# Designing a minibinder for a pyridoxamine 5'-phosphate oxidase family protein

The target is a pyridoxamine 5'-phosphate oxidase family protein from the Terrabacteria group.

Target sequence: MNPIASDALATGSPSPAVTFFLGTIGPDGAPHAAGVGGLWQDGNLYFTSNAAMRKARDLAGNPACTFSVRLADIDLVLEGEATRVTETATLEQLAGRFREGGWPAQVEGDAFTAPFSAPSAGPPPWQVYRFVPRVVSGVATAEPYGATRWTF

Starting binder sequence: HRRFRDFRVYAEVFFSDNGEVFSAMFDITMSFDGDPDEAIEKFEEKLESSSDFDELSDEEKERVLAQAKAQLLILLIFFKRN

Computed backbone of the complex, before any changes:
């Protein structure tokens, strides 16, 4: 039974006690990691970043990335790709979801604006990314111990 | 609204006894409909029908089932549509 994992995942966003770390690949193959927040919708993770931030520049050149998170009873690593969301209808739907969560995001062009943001996202405007997981690995940190790997 | 993601899952389940690694791989294709309990039950049925599972000892079967079901529940929370 994993009630804390259920709580963190059921919100569709990291709780204050849960931070997701995005791993990206630079132009020379150098890895980079940064903590991000976002929202989960229909099996995808959506997050934002100013275009000048390292994670945004890395993803522009290579969409392959990872997300890592420590939950109460399990460590998860997700592998997949993140690409920009630029369709206005999709951006408006996502902005609505972010507003429901308390961040007053508005669509401006192919990005978001808002009166405030998380410090890791940089200044406005913020690009919106969709992360699509293809592999998820879980390592239990409480009984029952062990690990799984799921490929989609 | 209720929308479901169909997916094909290649599940690799392993655990360690006294530092020795045991692993077994299961190729399971399933769709998830609405109820996580039903999805876990269907996964369990498919897992138990595999020849790789039949070759396990009773203790290994118990460990594999407990581990896979617990971690699948977490995945279903990620991939369940609203």
């Amino acid at each position: 039974m994993n009630p804390i994992a259920s709580d963190a995942l059921a919100t569709g966003s990291p709780s204050p006690a849960v931070t997701f770390f995005l791993g990206t690949i630079g132009p020379d193959g150098a890895p980079h990691a940064a903590g991000v927040g976002g929202l989960w919708q229909d099996g995808n993770l959506y997050f934002t970043s100013n275009a000048a931030m390292r994670k945004a520049r890395d993803l522009a050149g290579n969409p392959a990335c990872t997300f890592s998170v420590r939950l109460a009873d399990i460590d998860l690593v997700l592998e997949g790709e993140a690409t920009r969301v630029t369709e206005t209808a999709t951006l408006e739907q996502l902005a609505g979801r972010f507003r429901e969560g308390g961040w007053p995001a508005q669509v401006e062009g192919d990005a978001f604006t808002a009166p405030f943001s998380a410090p890791s996202a940089g200044p406005p405007p913020w690009q919106v990314y969709r992360f699509v997981p293809r592999v998820v690995s879980g390592v239990a940190t409480a009984e029952p111990y062990g690990a799984t790997r799921w490929t989609f | 609204h209720r929308r479901f993601r169909d997916f094909r899952v290649y599940a690799e389940v392993f655990f360690s006894d006294n530092g020795e690694v045991f692993s077994a791989m299961f190729d399971i294709t399933m769709s998830f409909d609405g109820d996580p309990d039903e999805a876990i039950e269907k996964f369990e049925e498919k897992l138990e029908s595999s020849s790789d599972f039949d070759e396990l000892s009773d203790e290994e079967k118990e460990r594999v089932l407990a581990q896979a079901k617990a971690q699948l529940l977490i995945l279903l929370i990620f991939f369940k549509r609203n």

All structures and binding outcomes here are computed predictions, and none has been measured.

## Mutant 1

Q: Does the Phe7→Ala + Leu75→Phe mutant hold the target more tightly than the starting binder?

A: Seemingly yes. Predicted binding improves, and this mutant becomes the template, the best design so far, on which further substitutions are made. The starting binder has no reliable pose. Now Ala7, in the binder's first strand, touches target Phe152, while Phe75, in its third helix, lies against target Ile74, Leu76, Val136, Gly138 and Trp150. A flat, nonpolar ring plausibly suits that greasy sheet surface, though either substitution could be responsible.

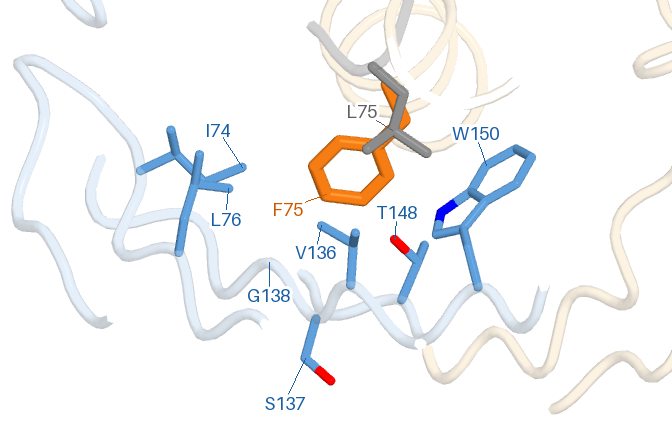
Leu75→Phe near target Ile74, Leu76, Val136 and Trp150, with the old side chain gray, the new one orange and target residues blue. These views use one predicted model apiece and draw its polar contacts as dashes; the text follows the consensus of the predictions, so the two can differ.

## Mutant 2

Q: Should I prioritize Ala70→Glu + Ile74→Leu when choosing which binders to make?

A: No, predicted binding falls steeply. In the template's third helix, Ala70 meets target Pro144, and Ile74 meets the target's own Ile74. The mutant has no dependable pose. A charged glutamate may sit poorly against proline, or leucine's different branching may spoil the neighboring fit.

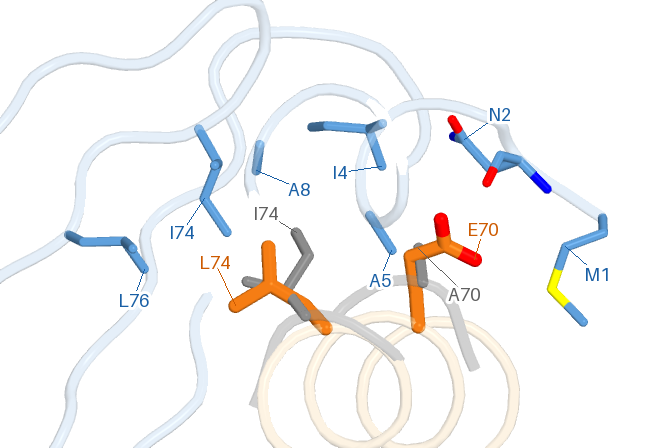
Ala70→Glu + Ile74→Leu, with target Ile74, Leu76 and residues near the target's N-terminus.

## Mutant 3

Q: What is the net effect of Asp6→Ile + Phe75→Trp on binding?

A: A large predicted loss, with no placement the model trusts. The binder's loop residue Asp6 only grazes target Thr151 and Phe152, whereas Phe75 is surrounded by nonpolar target residues. The likelier cause is that tryptophan's double ring outgrows that space.

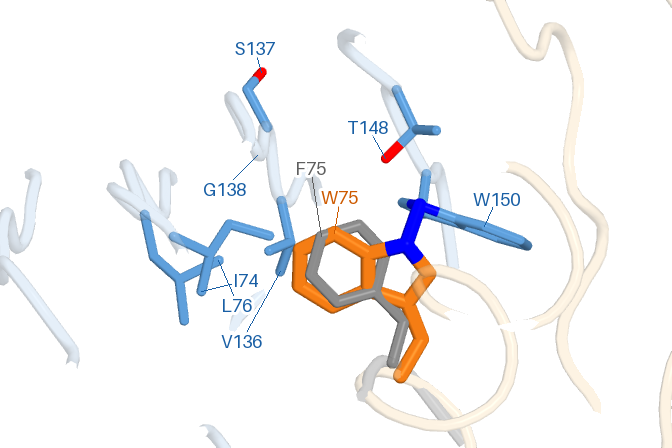
Phe75→Trp among target Ile74, Leu76, Val136 and Trp150.

## Mutant 4

Q: Is Phe14→Asn + Phe43→Trp affinity-enhancing, affinity-reducing or affinity-neutral?

A: Strongly affinity-reducing, by prediction, and the pose becomes uncertain. Phe14, in the binder's first strand, covers target Gly146 and Ala147, and Phe43, in its first helix, touches target Trp150. Small, polar asparagine probably cannot replace a ring's broad contact, and tryptophan may crowd the second site.

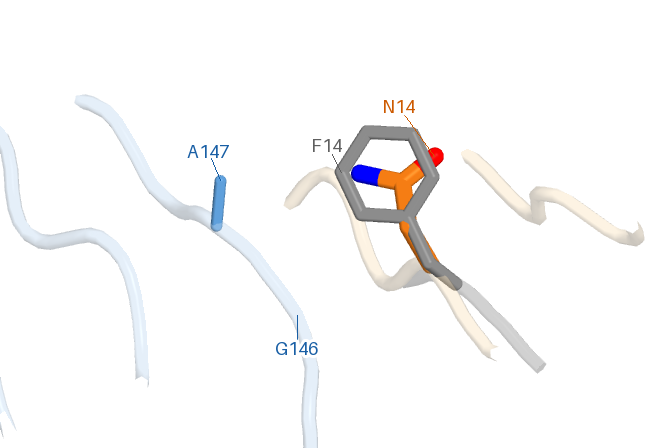
Phe14→Asn, laid onto the template's pose, beside target Gly146 and Ala147.

## Mutant 5

Q: I'm worried Arg5→Trp + Asn82→Ile might wreck binding. Should I be?

A: Yes, binding is predicted to worsen. Both positions lie in binder loops. Arg5 hydrogen-bonds to the backbone of target Pro133 and touches Phe152, while the binder's Asn82 hydrogen-bonds to target Asn44. Hydrophobic replacements probably forfeit these polar links, although the mutant's pose is too uncertain to show it.

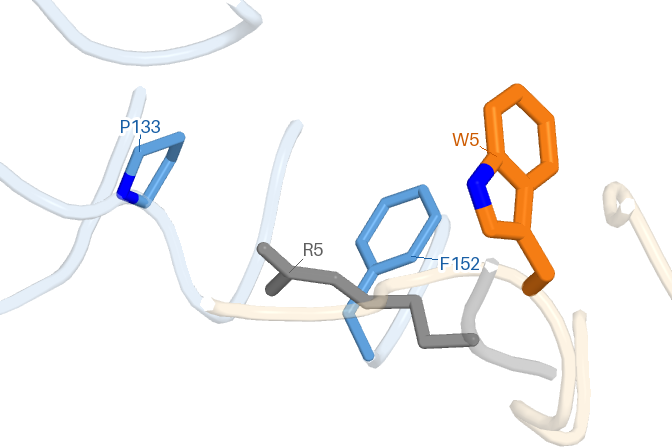
Arg5→Trp, laid onto the template's pose, near target Pro133 and Phe152.

## Mutant 6

Q: Could you tell me whether Phe14→Tyr + Phe78→Met is expected to keep, gain or lose binding?

A: It is likely to lose binding, and no clear pose emerges. Phe78, in the binder's third helix, rests against target Trp40, Leu78, Pro133, Val136 and Phe152. Methionine is greasy too, but may fill that space less well than a rigid ring. Tyrosine's added hydroxyl near target Gly146 and Ala147 could also contribute.

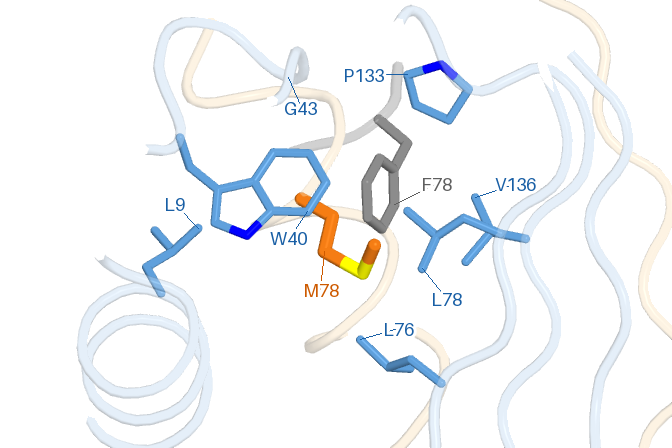
Phe78→Met, laid onto the template's pose, near target Trp40, Leu78, Pro133 and Val136.

## Mutant 7

Q: Does Arg63→Tyr + Phe79→Met tighten the binder's grip?

A: Seemingly not. The predicted grip loosens greatly, and the pose is no longer reliable. In the binder's third helix, Arg63 makes no lasting target contact, while Phe79 touches target Trp150 and Phe152. Methionine may fit there poorly, or tyrosine may disturb the binder itself; the contacts cannot settle which.

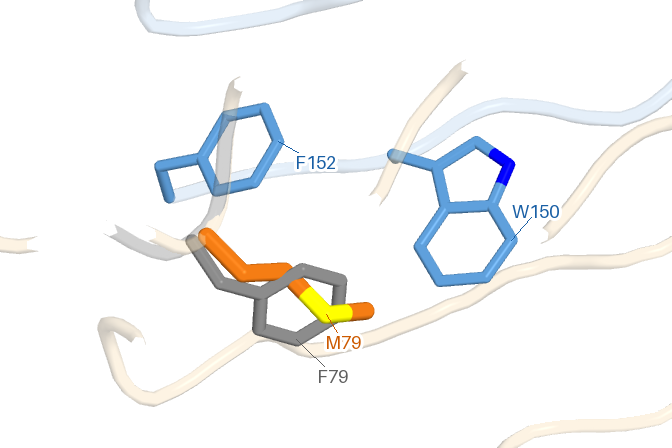
Phe79→Met beside target Trp150 and Phe152.

## Mutant 8

Q: Is Ala7→Ser + Phe75→Tyr worth prioritizing?

A: No, computed binding drops sharply, leaving no credible pose. Each substitution adds a hydroxyl at a nonpolar contact: binder position 7 faces target Phe152, and position 75 faces the patch around target Leu76, Val136 and Trp150. Burying a hydroxyl without a hydrogen-bond partner is costly, which may explain the loss.

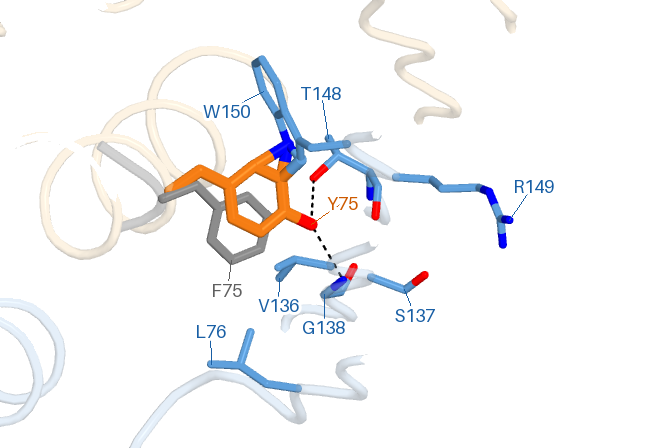
Phe75→Tyr near target Leu76, Val136, Thr148 and Trp150.

## Mutant 9

Q: What is the net effect of giving the template Val13→Leu + Ile77→His + Phe78→His?

A: A large net loss in predicted binding, with the pose unresolved. The binder's Val13 merely brushes target Ala147, but Ile77 touches target Leu9 and Phe78 occupies the nonpolar site by target Trp40. Two polar histidines side by side are probably a poor match for these surfaces.

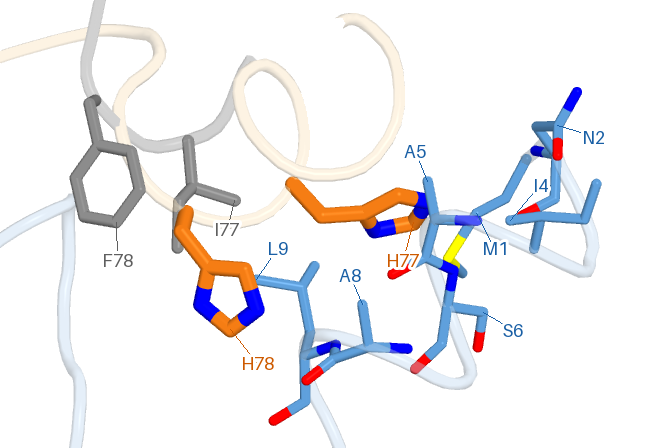
Ile77→His + Phe78→His, laid onto the template's pose, near target Ile4, Ala5, Ala8 and Leu9.

## Mutant 10

Q: How would you categorize the effect of Arg8→Phe + Leu72→Ala on affinity?

A: As affinity-reducing in the model, which finds no firm pose. The binder's Arg8 pairs with target Thr151 through a backbone hydrogen bond, which phenylalanine could in principle keep. Leu72, in the third helix, leans on target Trp150, so shortening it to alanine may leave a gap.

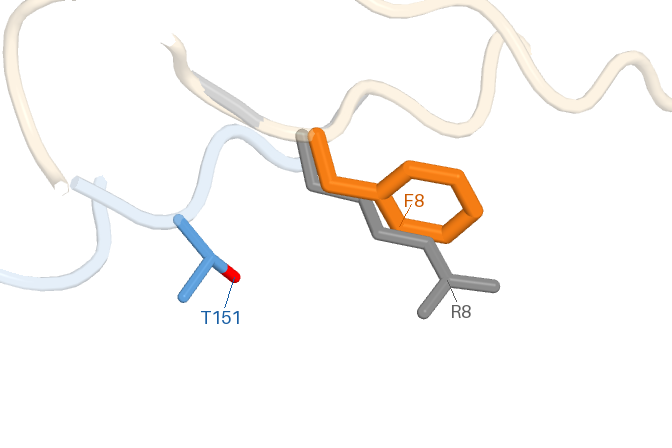
Arg8→Phe, laid onto the template's pose, beside target Thr151.

## Mutant 11

Q: Should I worry about Phe14→Leu + Phe78→Lys?

A: Yes, binding is predicted to worsen greatly, and the binder's placement becomes doubtful. Leucine removes the flat ring over target Gly146 and Ala147, and lysine brings a charge to the greasy site by target Trp40 and Val136. The charge is plausibly the harsher change, but neither is tested alone.

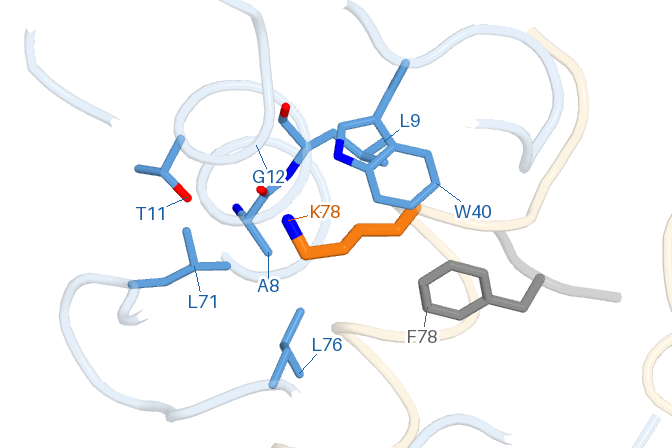
Phe78→Lys, laid onto the template's pose, near target Leu9, Trp40, Leu71 and Leu76.

## Mutant 12

Q: I would be grateful to learn whether Arg3→Pro + Gln67→Ala is expected to keep, gain or lose binding.

A: It is likely to gain binding, and becomes the template. Binder loop position 3 has no steady target contact before or after. In the third helix, Gln67 presses on target Pro144 and Gly146, whereas Ala67 only skims the Pro144–Gly146 loop. The contacts do not explain the gain; proline may stiffen the binder's loop, or alanine may relieve crowding.

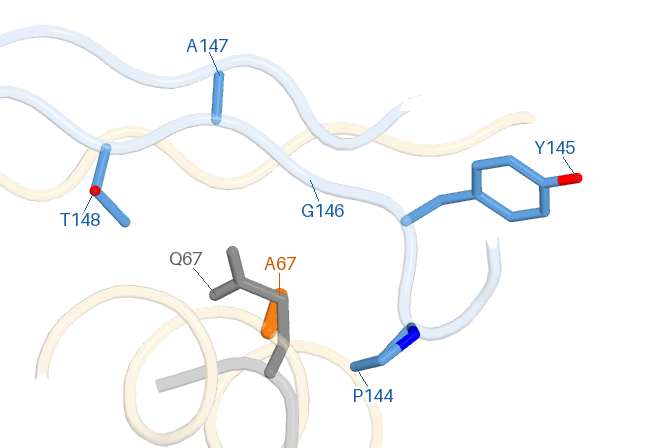
Gln67→Ala beside target Pro144, Tyr145 and Gly146.

## Mutant 13

Q: Does the Ala67→Val + Phe79→Leu mutant hold on more tightly?

A: Seemingly yes. Predicted binding improves, and this is the new template. Val67 sits against target Gly146, which alanine only skimmed. Position 79 trades target Trp150 and Phe152 for Trp40 and a backbone hydrogen bond with target Gly43.

The pose also shifts. The backbone bond to target Thr151 passes from binder Arg8 to Tyr10, binder Phe4 and Val9 replace Arg5 against target Phe152, and binder Phe78 leaves target Leu78. The gain may reflect this broader rearrangement.

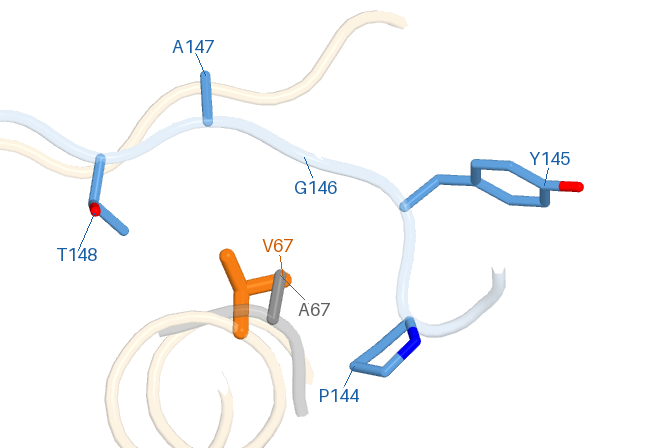
Ala67→Val beside target Pro144, Gly146 and Ala147.

## Mutant 14

Q: Should I put Arg2→Asn + Tyr10→Glu + Leu79→Val high on my list to make?

A: Yes, predicted binding rises greatly, and the mutant takes over as template. Binder Arg2 has no steady contact, but Asn2 touches target Asp42 and hydrogen-bonds to its backbone. Glu10 keeps tyrosine's backbone bond with target Thr151. Val79 stays on target Trp40 but loses the bond to Gly43.

Binder Pro3 also gains target Val132, and Phe4 gains target Gly43 and Pro133. A better seated N-terminal loop may account for the gain, though no substitution is isolated.

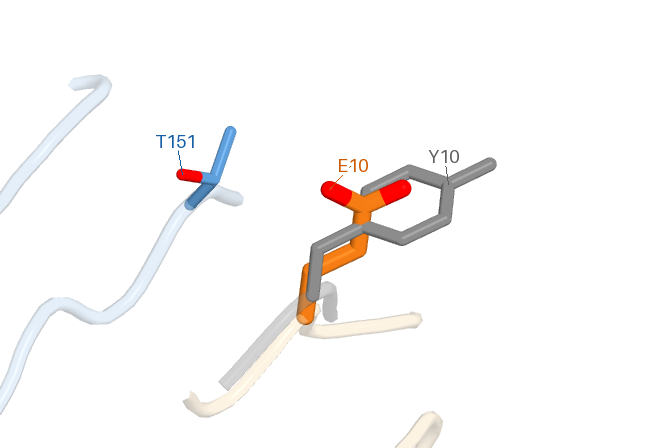
Tyr10→Glu beside target Thr151.

## Mutant 15

Q: What does Ala11→Thr + Leu72→Met do to binding overall?

A: It brings a large predicted loss. In the binder's first strand, Ala11 touches target Trp150, whereas Thr11 hydrogen-bonds to target Thr148 instead. Met72 hardly reaches Trp150, where leucine made good contact. Binder Ala68 also loses Trp150, Val9 loses target Thr151 and Phe75 loses target Leu76, although Ile77 gains target Leu9. One new hydrogen bond apparently cannot repay the disrupted packing.

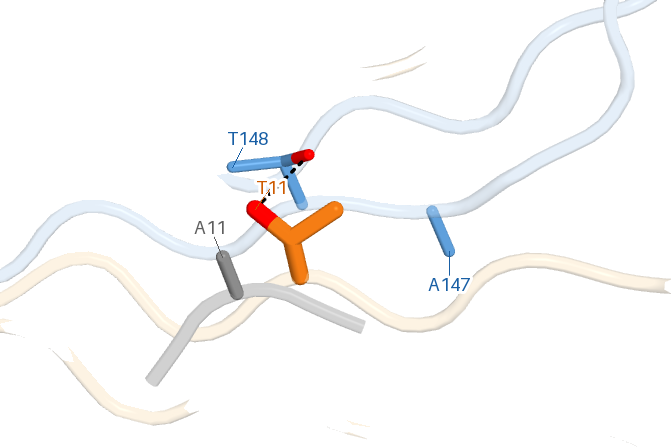
Ala11→Thr, with the template laid onto the mutant's pose, near target Ala147 and Thr148.

## Mutant 16

Q: Would you class Phe14→Ile + Leu72→Asn + Phe75→Tyr as enhancing, reducing or neutral for affinity?

A: Strongly reducing, by prediction, with no convincing pose. Binder Phe14 now lies on target Ala147 and shares a backbone hydrogen bond with it. Leu72 touches target Trp150, and Phe75 touches target Leu76, Val136, Trp150 and Phe152. Two polar groups beside Trp150 probably fit badly, and isoleucine again removes the ring at 14.

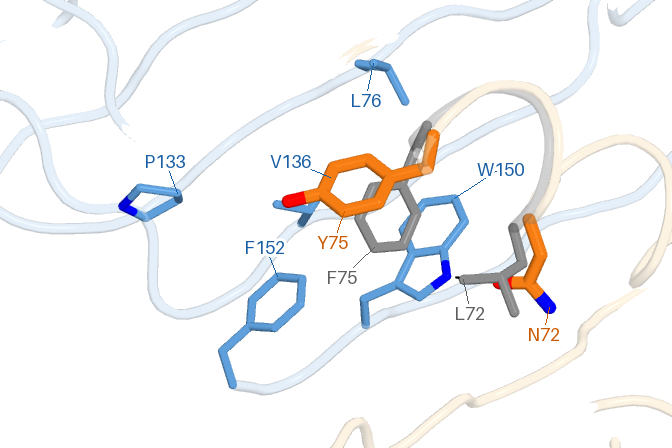
Leu72→Asn + Phe75→Tyr near target Leu76, Val136, Trp150 and Phe152.

## Mutant 17

Q: I'm nervous that Glu10→Arg + Ala66→Leu + Phe78→Glu could ruin binding. Should I be?

A: Yes, computed binding is far weaker. Binder Phe78 now nestles among target Leu9, Phe20, Trp40, Val69, Leu71 and Leu76. Glu78 keeps only Trp40, to which it hydrogen-bonds. Arg10 loses the backbone bond to target Thr151 and just grazes target Arg149, while Leu66, like alanine, touches target Pro144.

Binder Glu12 also loses its salt bridge with Arg149, and Pro3 and Val9 lose target Val132 and Thr151, respectively. An emptied hydrophobic pocket and repulsion between arginines are both plausible causes.

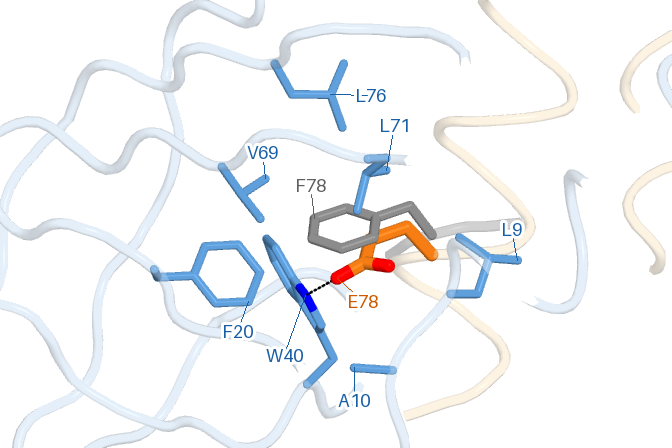
Phe78→Glu among target Leu9, Phe20, Trp40, Val69, Leu71 and Leu76.

## Mutant 18

Q: May I ask whether Phe32→Met + Ala70→Ser is expected to keep, gain or lose binding?

A: It is likely to keep about the same binding, and the template stays as it is. Met32, in a binder loop, preserves the contact with target Phe152, and Ser70 preserves that with target Pro144. Both sites seem to tolerate these modest changes. Binder Phe75 loses target Leu76 and Trp150, so the contacts alone do not explain the even result.

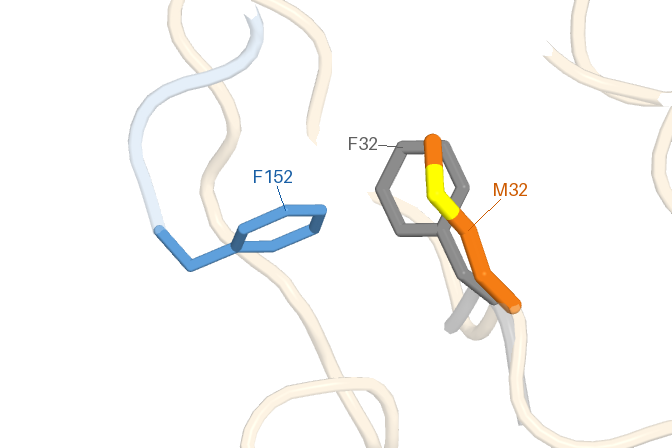
Phe32→Met beside target Phe152.

## Mutant 19

Q: Does Val67→Trp + Ala68→Met + Phe78→Ile give a firmer hold on the target?

A: Seemingly not. The predicted hold is much looser, and no trustworthy pose remains. Binder Val67 and Ala68 sit against target Gly146 and Trp150, respectively, where larger side chains may not fit. Isoleucine at 78 is nonpolar but may underfill the pocket by target Trp40.

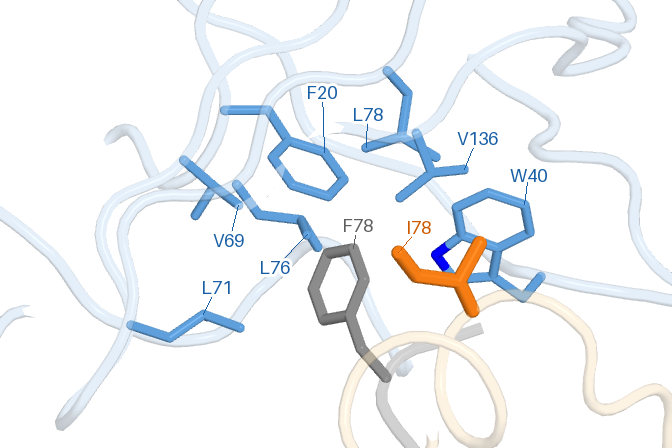
Phe78→Ile, laid onto the template's pose, near target Phe20, Trp40, Val69 and Leu76.

## What the predictions favor

The best design is mutant 14, with a confidently modelled interface and far better predicted binding than the start. It carries Arg2→Asn + Arg3→Pro + Phe7→Ala + Tyr10→Glu + Gln67→Val + Leu75→Phe + Phe79→Val.

Final binder sequence: HNPFRDARVEAEVFFSDNGEVFSAMFDITMSFDGDPDEAIEKFEEKLESSSDFDELSDEEKERVLAVAKAQLLIFLIFVKRN

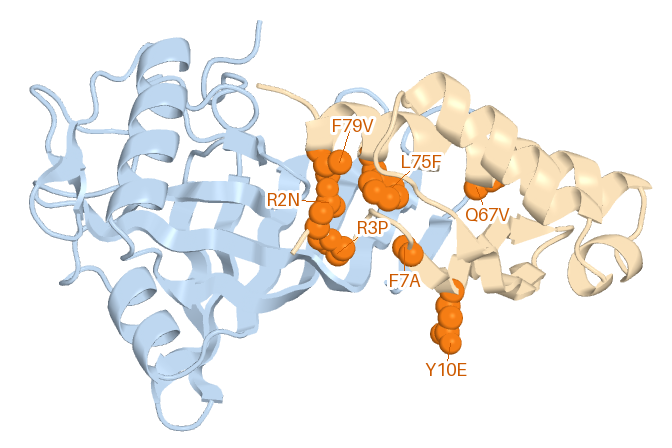
The final complex, with the target pale blue, the binder pale orange and side chains that differ from the start as orange spheres.

Because substitutions always come in groups, preferences at single positions are inferences.

The predictions favor a binder strand that pairs with the target's last strand, through backbone bonds from binder positions 10, 12 and 14 to target Thr151, Arg149 and Ala147. Glutamate at 12 adds a salt bridge to Arg149. Every mutant replacing Phe14 fares worse.

On the third helix, they favor phenylalanine at 75, over target Leu76, Val136 and Trp150, and at 78, in the pocket by target Trp40. Target Trp150 is best surrounded by nonpolar residues: binder Ala11, Phe43, Ala68 and Leu72. Compact valines suit positions 67 and 79, and alanine or serine suits 70. Polar anchors complete the interface, with binder Gln71 hydrogen-bonding to target Gly146 and Thr148, Asn2 to target Asp42, and Asn82 to target Arg97.

The predictions disfavor charged or polar groups at binder positions 72, 75 and 78, a nonaromatic residue at 78, and added bulk at 11, 68 or 75.